Q: The target is a ubiquitin-like domain-containing protein from Strongyloidea: MVHELFFEIVREKQHVFCDAKDTAPVLELKRIVEGVLKIPVTDQVLVRLLDDSTTNFQPLDDKKTLAESGFTVNNAKAQTPAMVALMLRGESTPIIDELSTPPPVPDAMRNEAHSQE
The starting design is a 69-residue minibinder: SRAAFLRFLRFIREFAGRRGRGDIIIINEDLAELLEEEFKEDDYDFFRKGKYVLAYNRKTGEEYRFKLQ

The two are predicted to dock like this:
């Protein structure tokens, strides 16, 4: 059975949301990026992010399927897409800018003097 | 499945609602059409301007911005 996988492809401040079949090659993700960001496939390097850092990543091989690259329905879910970073040819590590301004709302923690300051 | 795709749309909308204007959220036309349906059900106006789509709620002032390709 073919499964639909869900991705967030990130570079700097750009976040591309897309989906692809697990039988599709990694190259399919590069084609999507080329369509939306106008970066030629030959200039792209895609890596799978293994945690929240930019130092723990796995390069992706264009000719392997997304399933062969380790993406599954359990780690590329619609409600929590798999994280992929886009690098340009010649770069050695992902560049992902800090997200703009999510408000901190830990309800359990709002009962202190923070609300008075 | 369609249910998974609707969960994806919900994630994208929630992600976009938590971002400032510095982050660029890129979706394709198919996702934008489905997001348009969802936003219009919630009383947002949905507007296209160049390569961007905007959802705006006149009562709350809430705004969502997505880049299209």
């Amino acid at each position: 059975m073919v499964h639909e996988l869900f991705f967030e492809i990130v570079r700097e401040k750009q976040h591309v949301f897309c989906d692809a079949k697990d039988t599709a090659p990694v190259l399919e993700l590069k084609r999507i990026v080329e369509g939306v960001l106008k970066i030629p496939v030959t200039d792209q390097v895609l890596v799978r992010l293994l945690d929240d850092s930019t130092t723990n990543f796995q390069p992706l091989d264009d000719k392997k399927t997304l399933a062969e690259s380790g993406f599954t329905v359990n780690n590329a879910k619609a409600q929590t897409p798999a994280m992929v970073a886009l690098m340009l040819r010649g770069e050695s590590t992902p560049i992902i800018d800090e997200l703009s301004t999510p408000p901190p709302v830990p309800d359990a923690m709002r009962n202190e003097a923070h609300s008075q300051e | 499945s369609r249910a998974a795709f609707l969960r994806f749309l919900r994630f994208i909308r929630e992600f976009a609602g938590r971002r400032g204007r510095g982050d660029i959220i890129i979706i394709n036309e198919d996702l934008a059409e489905l997001l348009e349906e969802e936003f219009k059900e919630d009383d947002y106006d949905f507007f296209r301007k160049g390569k961007y789509v905007l959802a705006y709620n006149r009562k709350t002032g809430e705004e969502y911005r997505f880049k299209l390709q």
How does it sit?

A: Every structure and binding outcome here is computed, not measured. The binder's first helix lies across target F6, F17 and P81. The following loop meets target L99 and S100, and binder I24 to I26 form a strand paired with the target's backbone at K13, H15 and F17. Each design edits the best binder so far, called the parent.

Q: Which direction does binding move with F11M+F15Y+D23N?

A: Binder F11 rests on target F17, Q79 and P81, binder F15 on target H15 and F17, and binder D23 touches target L99 and hydrogen-bonds to S100. Predicted binding moves sharply downward. No reliable pose emerges, and the three effects can't be separated.

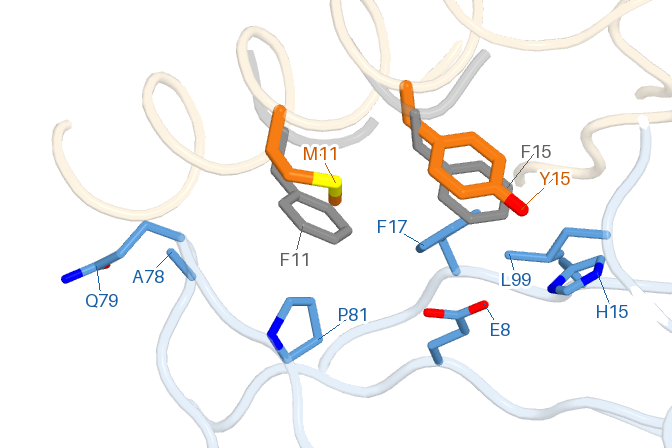
F11M+F15Y is overlaid on the parent's pose, with old side chains gray, new ones orange, and target residues, including H15, F17 and P81, blue. Each close-up shows one of several predicted models, with close polar atoms joined by dashes; some don't hold up in repeat predictions, and the text doesn't count them.

Q: Is F8L worth making?

A: Binder F8 nestles among target F6, F17, C18, A78 and P81. Probably not; binding is predicted to fall steeply. Leucine loses target F17 and C18, suggesting it can't span this hydrophobic patch as the ring does.

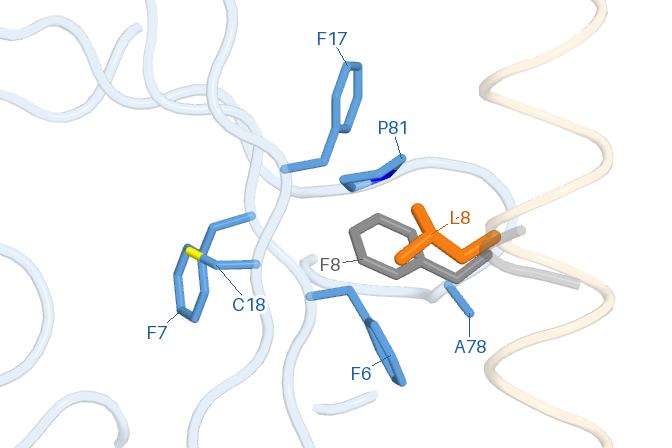
F8L is shown among target F6, F17, C18, A78 and P81.

Q: Would F15W+L31V strengthen the binder's grip?

A: Binder F15 lies against target H15 and F17, while L31, in the binder's second helix, grazes that F17. No, the predicted grip is much weaker, with no dependable pose. Tryptophan may crowd the interface, or valine may underfill the binder's core.

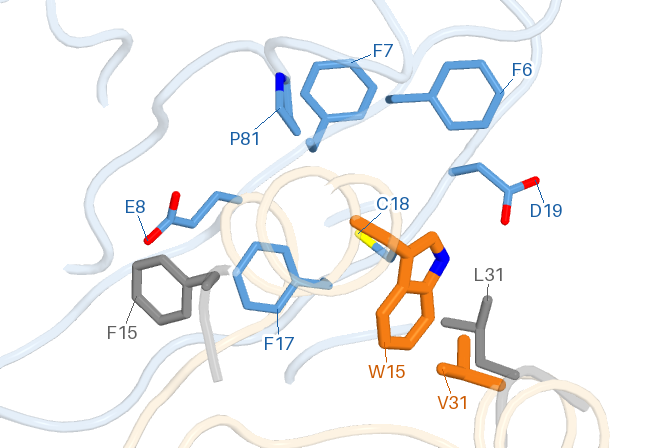
F15W+L31V is overlaid on the parent's pose near target F6 and F17.

Q: Could R18N+I24F cost the binder some grip?

A: Binder R18, late in the first helix, skims target S100 to P102; binder I24 pairs with target K13 and H15 and touches Q14. Yes, the modelled grip loosens greatly. No clear pose remains, though a bulky ring might suit those polar neighbors poorly.

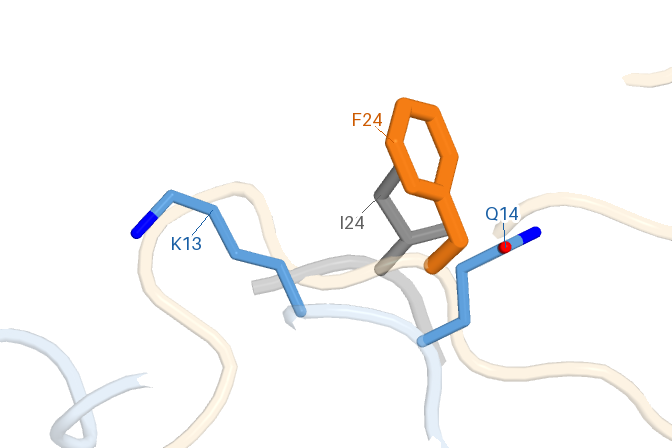
I24F is overlaid on the parent's pose beside target K13 and Q14.

Q: Which way does binding go with D23R?

A: Binder D23 touches target L99 and hydrogen-bonds to both side chain and backbone of S100. Far downward, in the prediction. The pose is unresolved, but a long, positive side chain probably can't replace a short hydrogen-bond acceptor here.

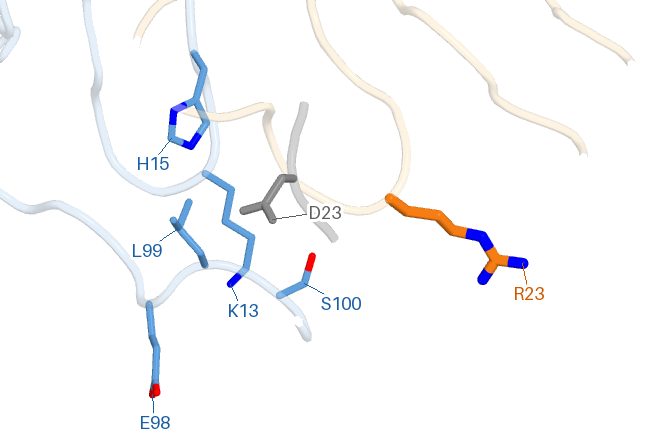
D23R is overlaid on the parent's pose near target H15, L99 and S100.

Q: I'm thinking about I24L+I25V+K67E. Worth it?

A: Binder I24 and I25 touch target Q14 and F17 respectively; K67, on the binder's last strand, has no steady partner. Probably not; a large drop is predicted. The same contacts and strand pairing persist, so they don't explain the loss.

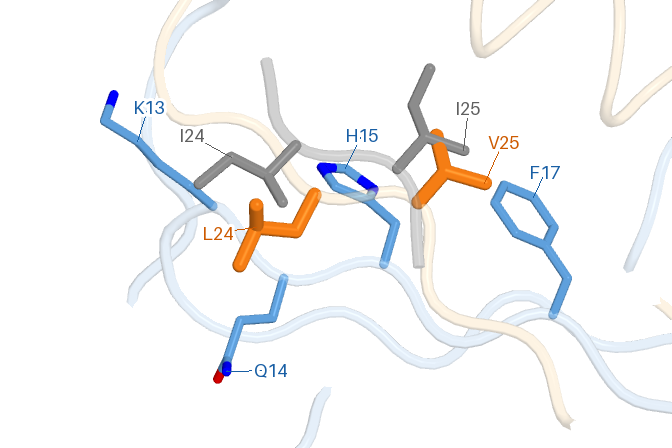
I24L+I25V is shown by target Q14 and F17, with the parent overlaid on the new pose.

Q: Would R19K tighten the hold?

A: R19, in the binder's loop, leans on target L99. No, the predicted hold weakens. Lysine only brushes target S100 and P102, while binder F15 picks up target L99 and binder I26 loses target Q14. That reshuffling offers no single clear cause.

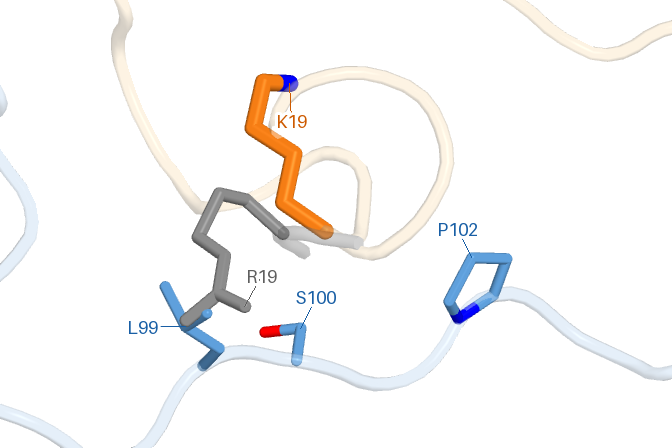
R19K is shown by target L99, S100 and P102, with the parent overlaid on the new pose.

Q: Could F8V+I24S loosen the grip?

A: Binder F8 fills the patch between target F6, F17 and P81, and binder I24 lies against target Q14. Yes, severely, by the prediction, and no trustworthy pose results. Valine may leave a gap and serine may favor the strand less, but neither is isolated.

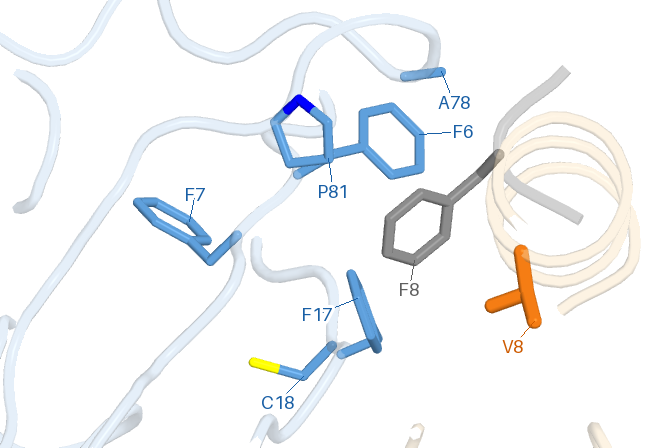
F8V is overlaid on the parent's pose among target F6, F17 and P81.

Q: Where does binding move with R19V+I27Y?

A: Binder R19 touches target L99, while I27, on the binder's pairing strand, makes no lasting contact. Steeply downward, as computed. Without a settled pose, contacts can't say why.

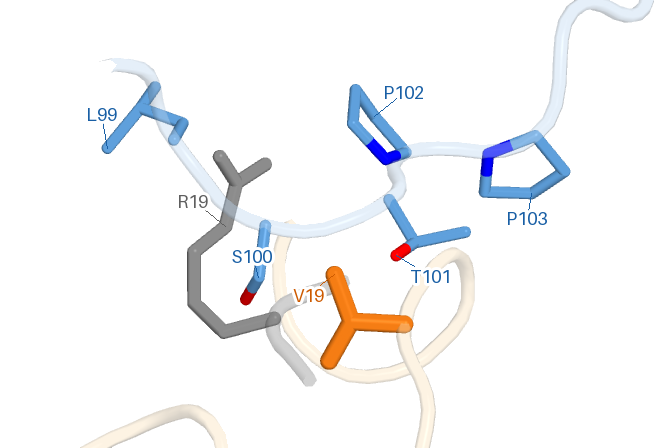
R19V is overlaid on the parent's pose beside target L99 to P103.

Q: Is F11H+I26L worth trying?

A: Binder F11 meets target F17, Q79 and P81; binder I26 sits against target Q14, V16, V36 and L37. Probably not; predicted binding falls a long way. Both replacements keep those neighbors, and histidine bonds to target Q79's backbone, while binder R7 loses its bond to Q79. A smaller ring or altered branching may fit less snugly.

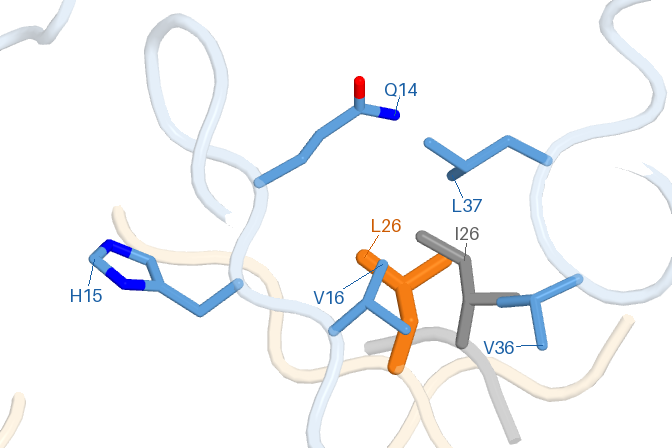
I26L is shown among target Q14, V16, V36 and L37.

Q: Would I24E strengthen the grip?

A: Binder I24 pairs with target K13 and H15, its hydrophobic side chain against polar Q14. Yes, predicted binding strengthens. Glutamate keeps those contacts and adds a hydrogen bond to target Q14, the likely source of the gain. Its charge may also suit nearby target K13. This becomes the parent.

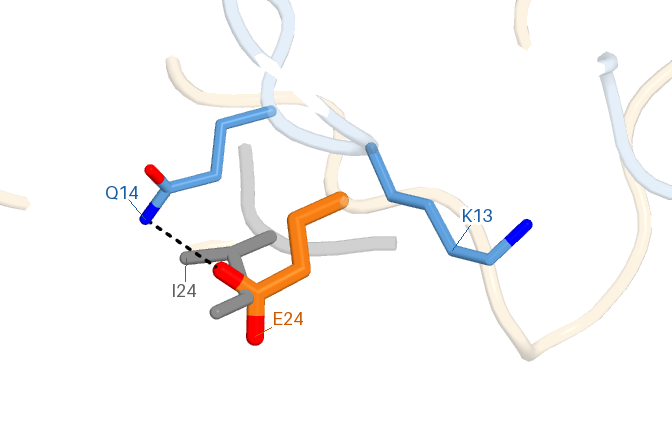
I24E is shown beside target K13 and Q14.

Q: Could F11V+I25K cost some hold?

A: Binder F11 and I25 both press on target F17, the former also on Q79 and P81. Yes, a heavy loss is predicted, with no reliable pose. Shrinking one side chain and charging the other plausibly strips hydrophobic cover from target F17.

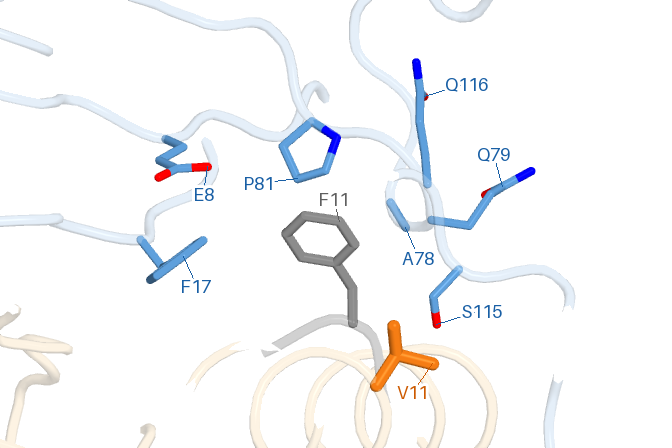
F11V is overlaid on the parent's pose near target F17, Q79 and P81.

Q: Which direction does binding take with F11Y+N28P?

A: Binder F11 contacts target F17, Q79 and P81; N28, in a binder loop, has no stable partner. Upward, in the prediction. Tyrosine keeps the ring's contacts and hydrogen-bonds to target E8, proline settles against target F17, and binder Q69 bonds to that residue's backbone. Either edit could be responsible, and both join I24E in the parent.

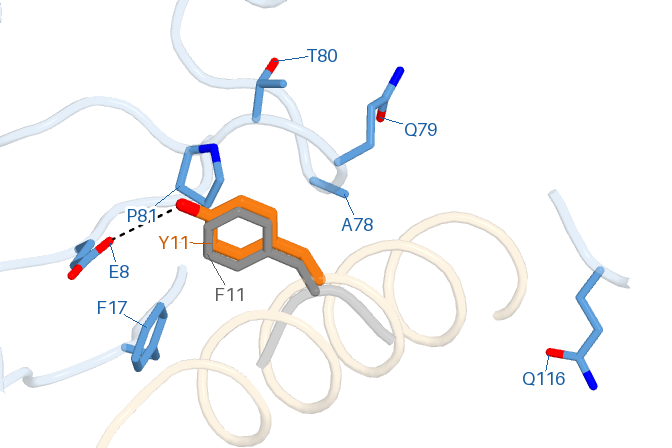
F11Y is shown with target E8, F17, Q79 and P81.

Q: What about D23H+E24V+I26V? Worth it?

A: In this parent, binder D23 touches target H15, binder E24 bonds to target Q14, and binder I26 meets target V16 and V36. Probably not; binding is expected to drop sharply. Histidine gains bonds to target H15 and E98, and the strand stays paired, but binder V24 can't bond to target Q14, and binder P28 leaves target F17. Those losses may outweigh the additions.

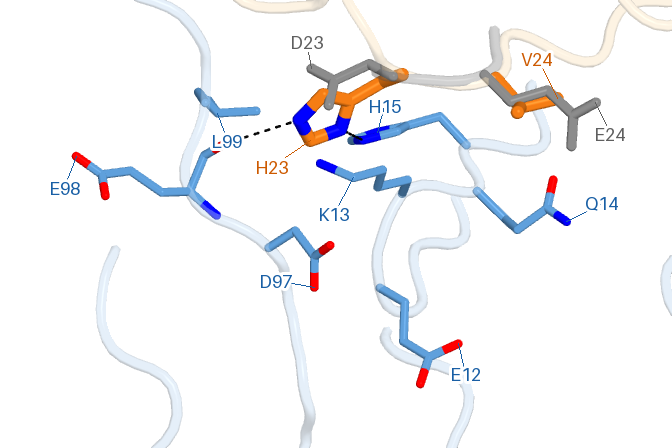
D23H+E24V is shown with target K13, Q14, H15 and E98.

Q: Would G20K+E24D improve the grip?

A: G20, in the binder's loop, skims target S100 and T101, and binder E24 bonds to target Q14. No, the modelled grip weakens. Lysine merely grazes target S100, and aspartate loses the Q14 bond, probably for lack of reach. Replacing a flexible glycine could also contribute.

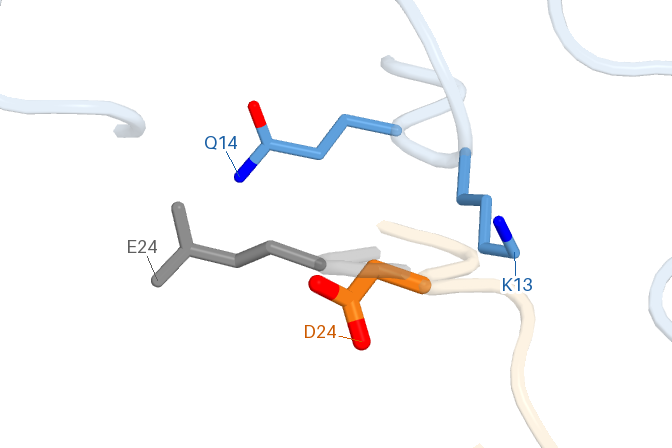
E24D is shown beside target K13 and Q14.

Q: Could I25L cost the binder any grip?

A: Binder I25 rests on target F17. Yes, the predicted grip loosens greatly. Leucine still touches that ring, but the pose shifts, and binder P28 and Q69 lose their contacts with it as binder I27 gains one. Isoleucine's particular shape may seat the strand.

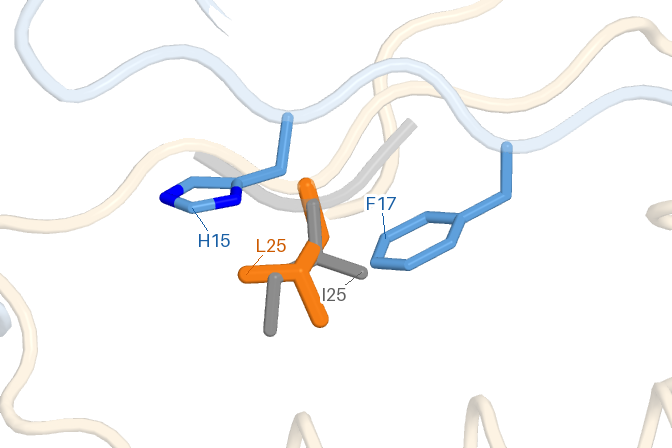
I25L is shown beside target H15 and F17.

Q: Which way does binding move with F15V+R19A+K67R?

A: Binder F15 touches target H15 and F17, binder R19 meets target L99, and binder K67 just brushes target V36. Upward, as computed. Valine retains target F17, alanine makes little contact, and arginine bonds to target V36's backbone. Binder R18 and D23 now meet target L99, and the aspartate bonds to target S100's backbone. Smaller side chains may let the loop settle, though no edit earns sole credit. All three enter the parent.

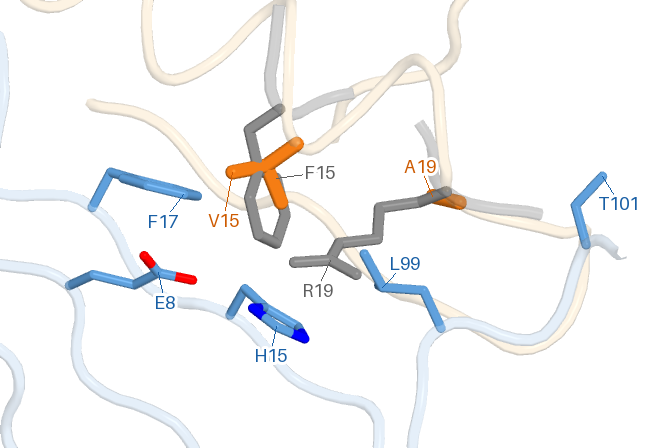
F15V+R19A is shown with target H15, F17 and L99.

Q: Is F8G worth making?

A: Binder F8 still contacts target F6, F17, C18, A78 and P81. Probably not; binding is predicted to fall. Glycine scarcely reaches target A78 and Q79, and binder R7 lets go of Q79. Leaving the hydrophobic patch uncovered is the likely cost.

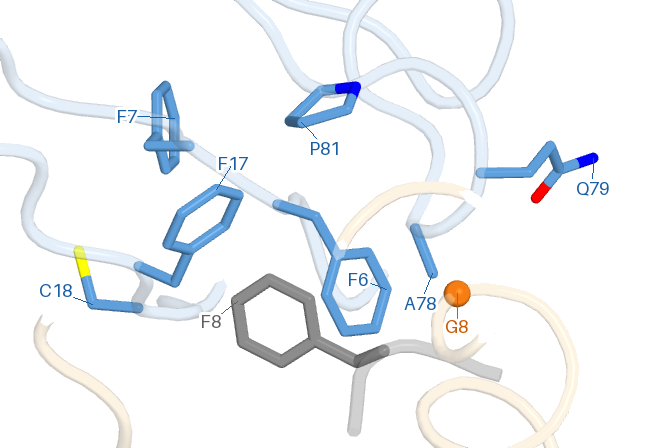
F8G is shown among target F6, F17, A78, Q79 and P81.

Q: Which design is best overall?

A: The one carrying F11Y+F15V+R19A+I24E+N28P+K67R, with a confidently modelled interface and far better predicted binding than the start: SRAAFLRFLRYIREVAGRAGRGDEIIIPEDLAELLEEEFKEDDYDFFRKGKYVLAYNRKTGEEYRFRLQ

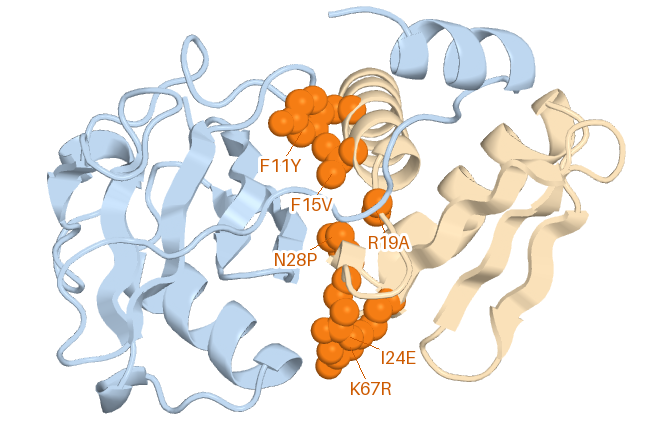
The whole final complex shows the target in pale blue and the binder in pale orange, with changed side chains as orange spheres.

Q: What does this target want from a binder?

A: The predictions favor hydrophobic cover over target F6, F17 and P81, beside a paired strand. On the binder's helix, that means phenylalanine at 8 and a large ring at 11, where tyrosine also reaches target E8; valine can suffice at 15. On the binder's strand, they favor glutamate at 24, long enough to bond to target Q14, and isoleucines at 25 and 26. At the edges, binder D23 bonds to target S100 and binder R67 to target V36.

They disfavor shrinking binder F8, arginine at 23, and even the mild-looking I25L and R19K. Larger rings at binder position 15, and replacements at 24 that can't bond to target Q14, also look unfavorable, though that evidence comes from combined edits.